The surface this nanobody covers on the endoribonuclease Nob1 is mostly a helix, where hydrophobic and charged side chains mingle, together with a neighboring strand and the loop that follows it.

The target sequence: MANKIFVLDTSVFILGYDVGGMKAVTVPEVVDELLGKKKVFLDIAVEKGLRIEESRKESIKRVKKIAKETGDIEKLSSTDISLLAKAIDCGEDAIVLSDDYAIQNVCSKFGMQFEGIQQGEIKRDIIWKKRCVGCKRIYETGDICPICGSKLKIKMVKKDERYK

The starting nanobody: EVQLVESGGGVVQPGGSLRLSCAASGFTFSDYKMYWYRQAAGIERELIAAISTDGIAQYVDSVKGRFTISRDNSENTMYLQMNSLRAEDTGLYYCARWHYENRGRRLEPVVDSWGQGTLVTVSS

Predicted starting complex, target first:
Amino acid sequence: MANKIFVLDTSVFILGYDVGGMKAVTVPEVVDELLGKKKVFLDIAVEKGLRIEESRKESIKRVKKIAKETGDIEKLSSTDISLLAKAIDCGEDAIVLSDDYAIQNVCSKFGMQFEGIQQGEIKRDIIWKKRCVGCKRIYETGDICPICGSKLKIKMVKKDERYK
Amino acid sequence: EVQLVESGGGVVQPGGSLRLSCAASGFTFSDYKMYWYRQAAGIERELIAAISTDGIAQYVDSVKGRFTISRDNSENTMYLQMNSLRAEDTGLYYCARWHYENRGRRLEPVVDSWGQGTLVTVSS
């Protein structure tokens, strides 16, 4: 926990999550997307210690290679590729924060840690569950639905919401 | 020739209100995000609020809900409405303009203009 580095996607800043107290980094491509939209959430994060760093070329090449092998290369923007490459730069302690399914899918296939986006004060109201893609049942753990045999996928659920 | 001039500071009792102004000249004000900082004695300046060119505001936690940043691009002026003032809000208040610069592999914020500051004293 103390050694984790959070790698932040554009949506963290669009949604205005408070990243204070996080050891966090993002990439210049994310900044470029936000500066054109005149958002100031990034500026506050930078004053609280967020770092903006270019990804290494070797890591970018590695992400492209993996995404080609998995068939995901056409689903990733150049920003997505840079973000995933930064996660490689940060090593095993990196956690990618993104709601983008394509990013999450690549993270899973590469063995990178990822989480959906959280809000500071209300993050305890958001929990992760698994949902069967076939019958939509929700479970705490597992990879295969015990009822219908379909795969279970990670889904963000508010703590107060009932299962569906 | 960029100039930023703060005004509206003064002495108030705890729980009181003040409205600060930042008059800007020498640049196209409407093209720039603008920032309020404050500095208490013996402490480095700290960012407290930011406002985009079209008026989207963000605040640090210590002032959120009590302070409101705003701007009037036709008057080249930014404002800070401060309500429910506390003793810890005492300090010199600055407006600022800045941008990001490439520093090797990192982007760093660089303040390219400061005002002289306006003093706010909250005392019983």

All structures and outcomes here are computed by a predictive model, not measured. Residues are numbered sequentially along each chain, not by an antibody scheme. Each variant alters the binder, starting from the best design so far.

## Variant 1: W98L

W98, in CDR3, rests against D43 on the target helix. Leucine here likely makes a poorer binder than the starting design. The model no longer settles on a binding position, perhaps because the short, branched side chain fills this space badly. W98 stays.

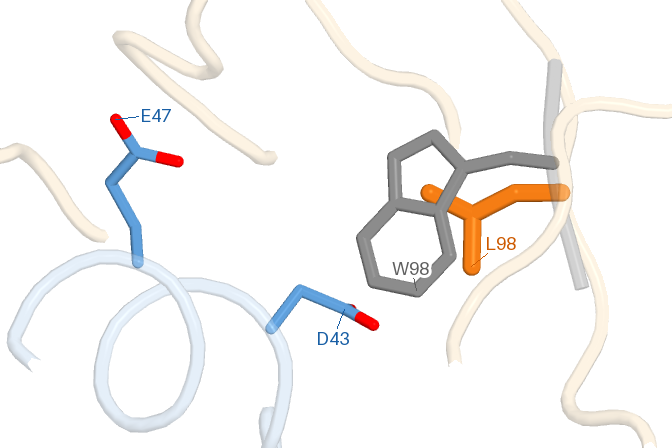
W98L near target D43 and E47, with the old side chain gray, the new one orange and target residues blue. Dashes in these pictures mark polar contacts in a single prediction; the description keeps to bonds found in a majority of the models.

## Variant 2: K33N

K33, in CDR1, touches target V40 and forms a salt bridge with D43. For predicted binding, K33N is highly beneficial, and it is carried forward.

Asparagine only grazes target K39, V40 and D43. Elsewhere, binder Y100 gains contact with target K39, while binder Y37 loses its hydrogen bond to target E47. Lysine may have been crowded, or uncomfortably near the positive target K39, despite its salt bridge.

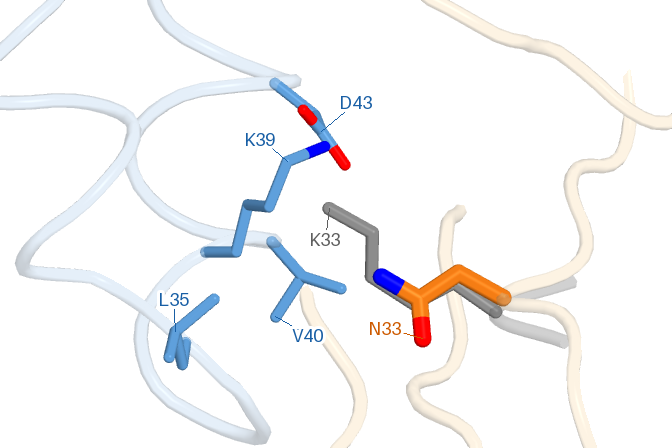
K33N beside target L35, K39, V40 and D43.

## Variant 3: R105H

R105, in CDR3, hydrogen-bonds to the backbone of target E54 and lies near the target's positive R56 and K86. With histidine here, predicted binding is essentially untouched. The backbone-to-backbone bond survives, and both H105 and binder N102 make new hydrogen bonds to target E54. The backbone may matter more than the side chain here. R105 stays.

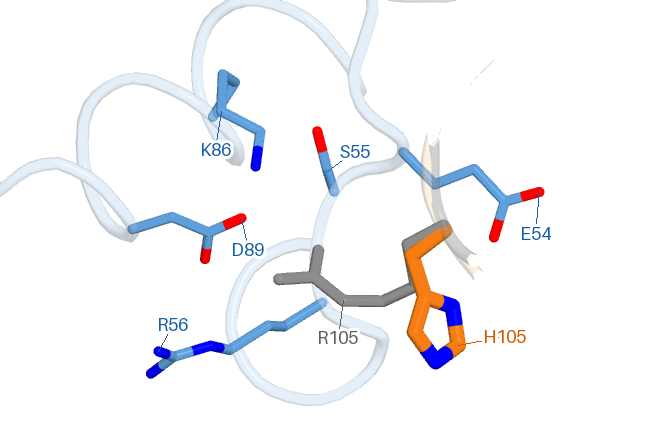
R105H with target E54, R56, K86 and D89.

## Variant 4: N33Y and L107M

N33 makes only light contact with the helix, while L107, in CDR3, nestles against target P28, V31 and I52. This variant is expected to bind far more weakly than the best design so far, and is dropped.

Methionine keeps leucine's contacts, and tyrosine presses on target K39 and V40. Excess bulk at binder position 33 is plausible, but the substitutions cannot be judged separately.

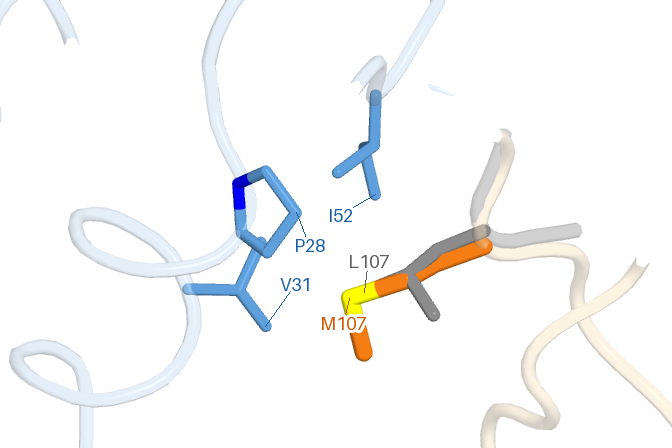
L107M against target P28, V31 and I52.

## Variant 5: Y35N

Y35, in CDR1, lies against target D43 and hydrogen-bonds to it. Y35N is predicted to give a much poorer binder, with no reliable placement on the target. Asparagine is probably too short to replace either the ring or its hydroxyl, so Y35 stays.

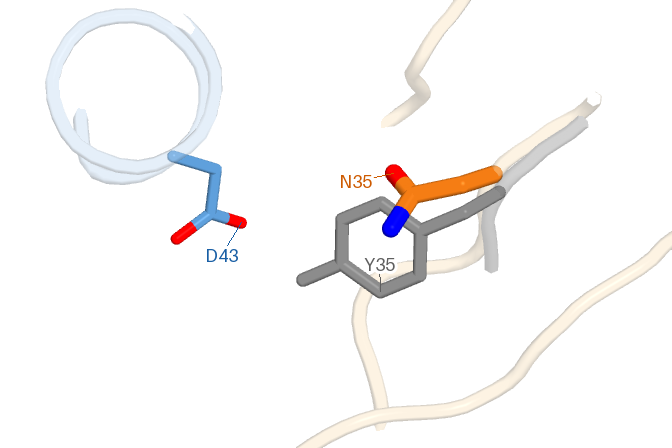
Y35N and target D43.

## Variant 6: Y35F

This substitution keeps the same ring but removes the hydroxyl that bonds to target D43. For modelled binding, Y35F is detrimental, and it is set aside.

The ring still meets D43, but binder A50 and Q58 lose contact with target V40, and A50 now touches target I44. The milder penalty compared with asparagine suggests that ring and hydroxyl both contribute.

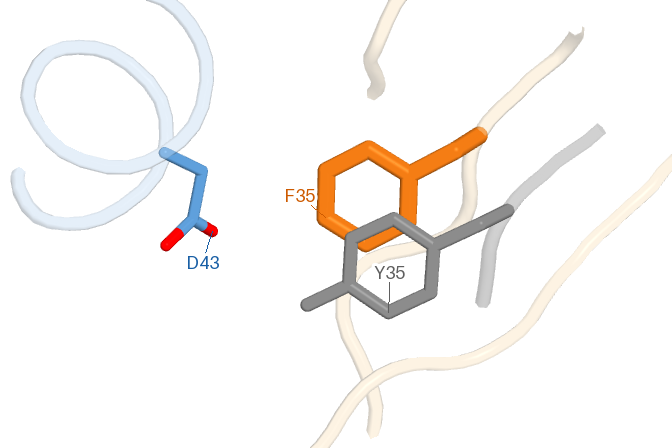
Y35F beside target D43.

## Variant 7: Y100V

Y100, in CDR3, sits among target K39, L42, V46 and I52 and hydrogen-bonds to D43. With valine here, predicted binding is severely compromised. No dependable complex emerges, presumably because valine can neither span this largely hydrophobic patch nor supply the hydrogen bond. Y100 stays.

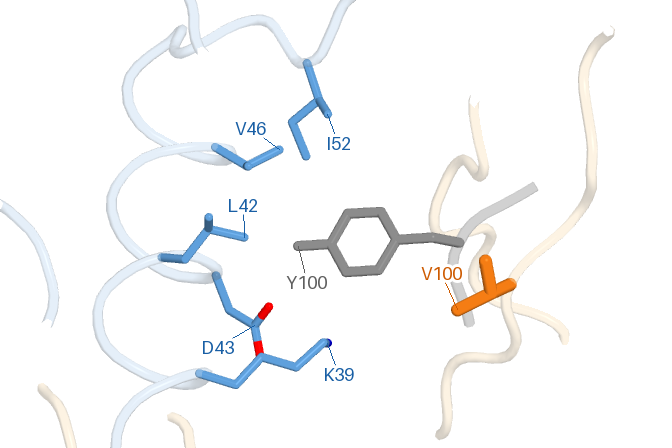
Y100V laid onto the earlier design's pose, among target K39, L42, D43, V46 and I52.

## Variant 8: I51L and Q58Y

In CDR2, I51 brushes target V40, while Q58 covers target V40, F41 and I44. This variant is expected to bind on par with the best design so far, and is not adopted.

L51 makes no lasting contact, and Y58 keeps only target I44. Binder A50 loses target V40, but binder Y37 regains its bond to target E47, so losses and gains may cancel.

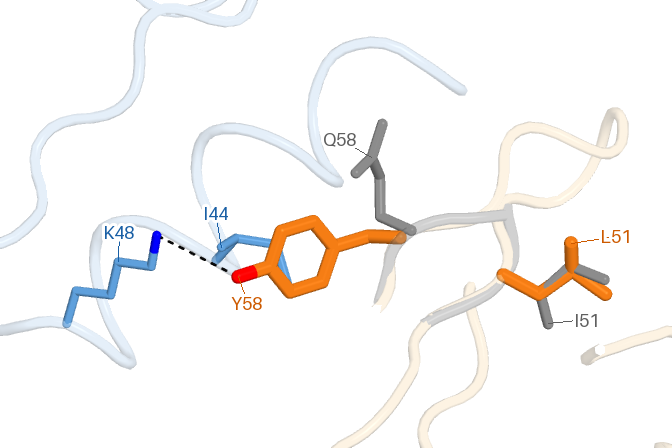
Q58Y and I51L near target I44 and K48, with the old binder laid onto the new pose.

## Variant 9: Y100P and L107K

Binder Y100 links the target's helix and strand, and L107 joins it against target I52. Together, these substitutions likely make a far poorer binder, which the model cannot place with any certainty. Proline removes the ring and constrains the backbone, while lysine brings charge to a hydrophobic spot. Either could be responsible, and neither is kept.

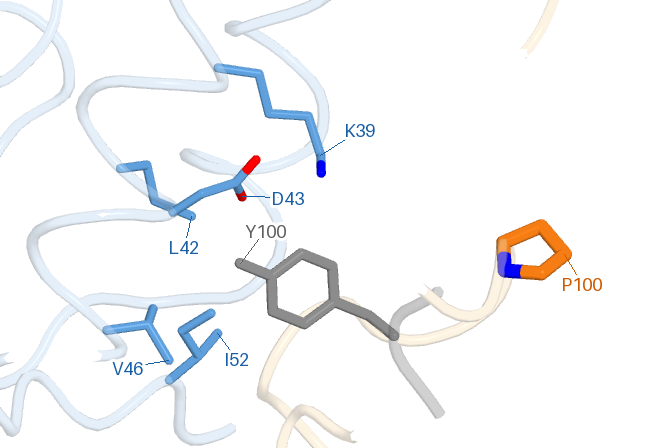
Y100P laid onto the earlier design's pose, with target K39, L42, D43, V46 and I52.

## Variant 10: Q58A

The binder's polar Q58 lies over target V40, F41 and I44. For predicted binding, Q58A is beneficial, and it joins K33N in the best design so far. Alanine touches the same residues, which suggests that a methyl group covers this greasy patch without the cost of burying an amide.

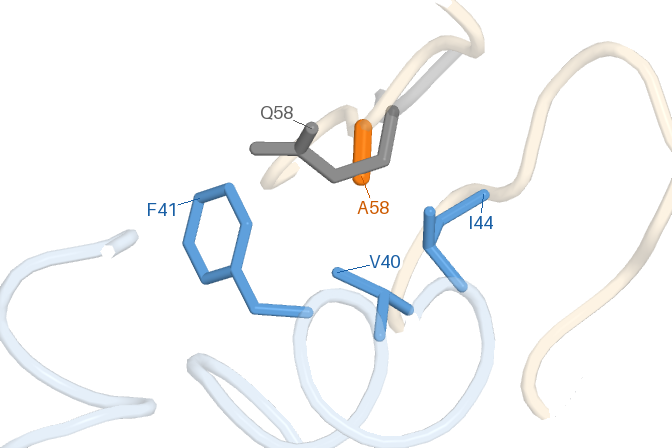
Q58A over target V40, F41 and I44.

## Variant 11: N102R

N102, in CDR3, scarcely reaches target E54. With arginine here, modelled binding is improved, and the substitution is kept. The longer, positive side chain lies along E54 and forms a salt bridge with it, the likely source of the gain.

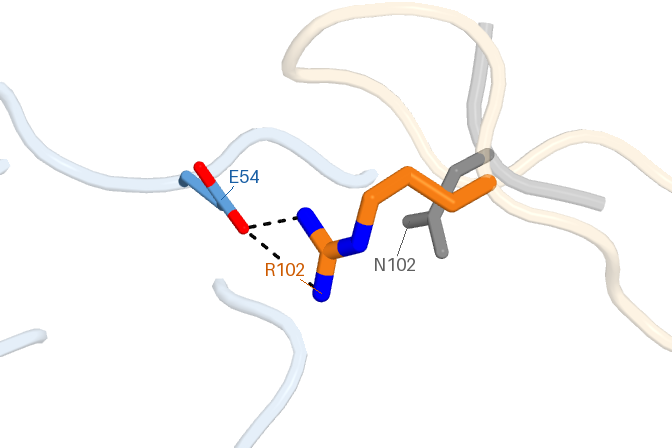
N102R beside target E54.

## Variant 12: P109L

P109, in CDR3, rests on target V46. The P109L variant is expected to bind more weakly, so proline stays. Although larger, leucine only skims target V46 and E47. Proline's rigid ring may hold the loop in a shape that fits the helix.

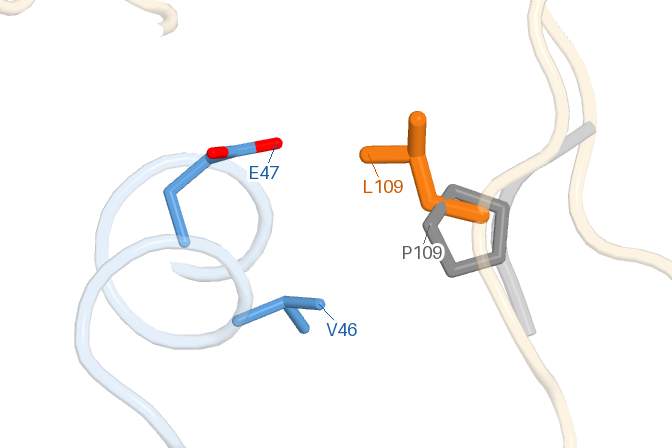
P109L near target V46 and E47.

## Variant 13: R106N

R106, in CDR3, lies across target R51 and E53, forming a salt bridge with the latter. R106N is predicted to make a poorer binder and is dropped. Asparagine has only glancing contact with target I52 and E53. The lost packing and salt bridge apparently outweigh any relief from repulsion by R51.

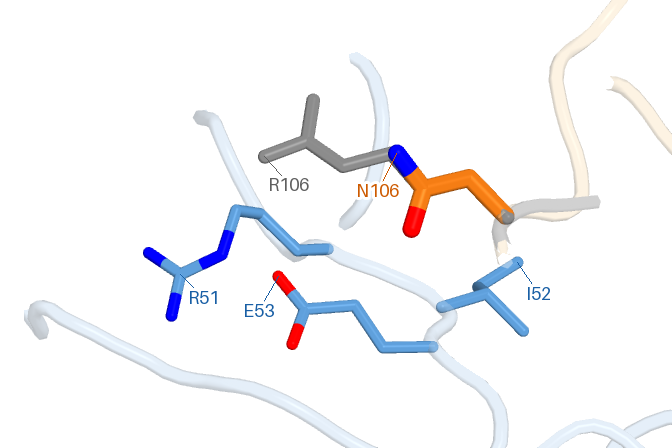
R106N along target R51, I52 and E53.

## Variant 14: L107V

Binder L107 now touches target P28 and I52, and its backbone hydrogen-bonds to that of I52. For computed binding, L107V is detrimental, so leucine stays. Valine retains the same partners and backbone bond, so the contacts do not explain the result, though its shorter reach may loosen the fit.

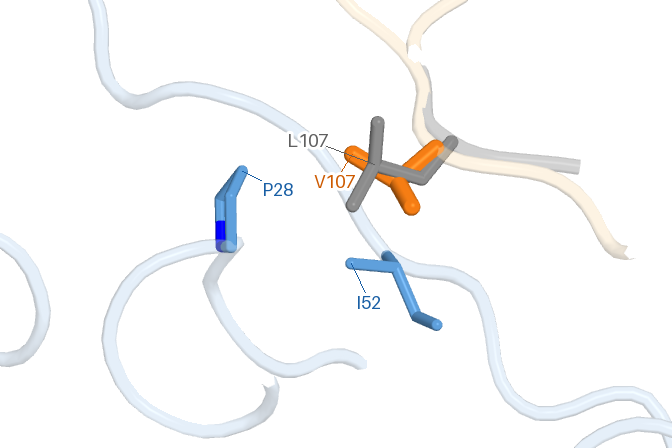
L107V against target P28 and I52.

## Variant 15: Y100N

Binder Y100 now contacts target V31 as well as K39, L42, V46 and I52, and still bonds to D43. With asparagine here, predicted binding is badly compromised, and Y100 stays. Only faint contact with target V31 and K39 remains. As with valine, a small side chain seems unable to stand in for the ring.

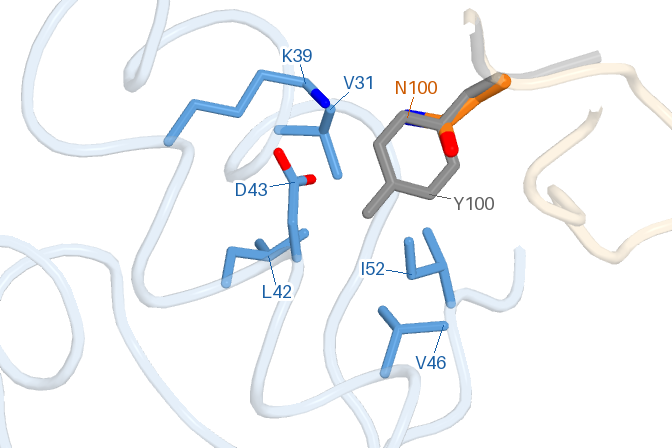
Y100N among target V31, K39, L42, D43, V46 and I52.

## Variant 16: W98M and R105S

Binder W98 leans on target D43. Binder R105 bonds to the backbone of target E54 and now forms a salt bridge with target D89, near K86. This variant is expected to bind more strongly than the best design so far, and both substitutions are kept.

Methionine preserves the contact with target D43, which the binder's framework L47 now also touches. Serine keeps the backbone-to-backbone bond, shedding both the salt bridge and the like-charge approach to target K86. Flexible methionine may fit where leucine did not, but neither substitution can be credited alone.

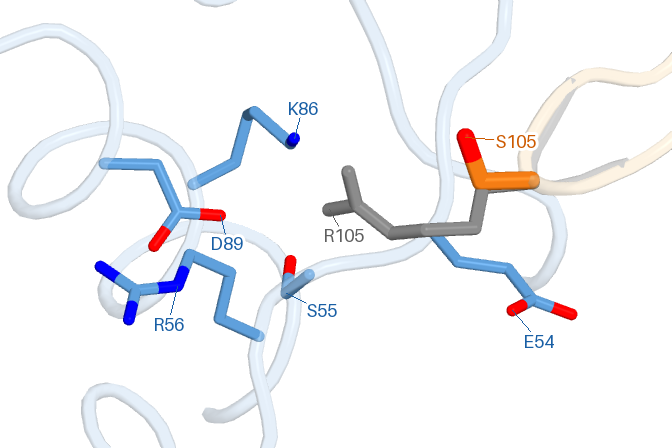
R105S with target E54, R56, K86 and D89.

## What Nob1 wants from a binder

The best design overall carries K33N, Q58A, W98M, N102R and R105S. It has a confidently modelled interface and is predicted to bind far better than the start.

Its sequence: EVQLVESGGGVVQPGGSLRLSCAASGFTFSDYNMYWYRQAAGIERELIAAISTDGIAAYVDSVKGRFTISRDNSENTMYLQMNSLRAEDTGLYYCARMHYERRGSRLEPVVDSWGQGTLVTVSS

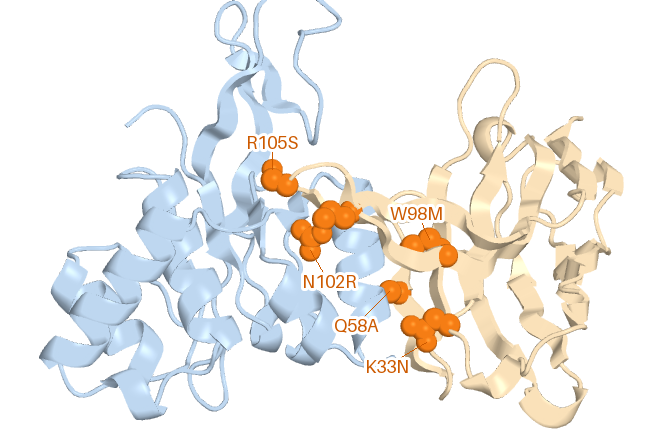
The whole final complex, with the target pale blue, the binder pale orange and side chains that differ from the start as orange spheres.

On the target helix, the predictions favor tyrosines at binder positions 35 and 100, both hydrogen-bonded to target D43, with Y100 also covering the hydrophobic patch between helix and strand. They prefer modest side chains nearby: asparagine at binder position 33, and alanine at 58 over target V40, F41 and I44. Binder position 98 accommodates tryptophan or, at least alongside S105, methionine.

Toward the strand and loop, they favor proline at binder position 109, leucine at 107, and arginines at 102 and 106 to pair with target E54 and E53. Binder position 105 seems more permissive, bonding through its backbone. They argue against shrinking either tyrosine, removing the Y35 hydroxyl, shortening R106 or L107, and placing leucine at 98 or 109. Long or bulky side chains at binder position 33 also look unfavorable, even when they offer a salt bridge.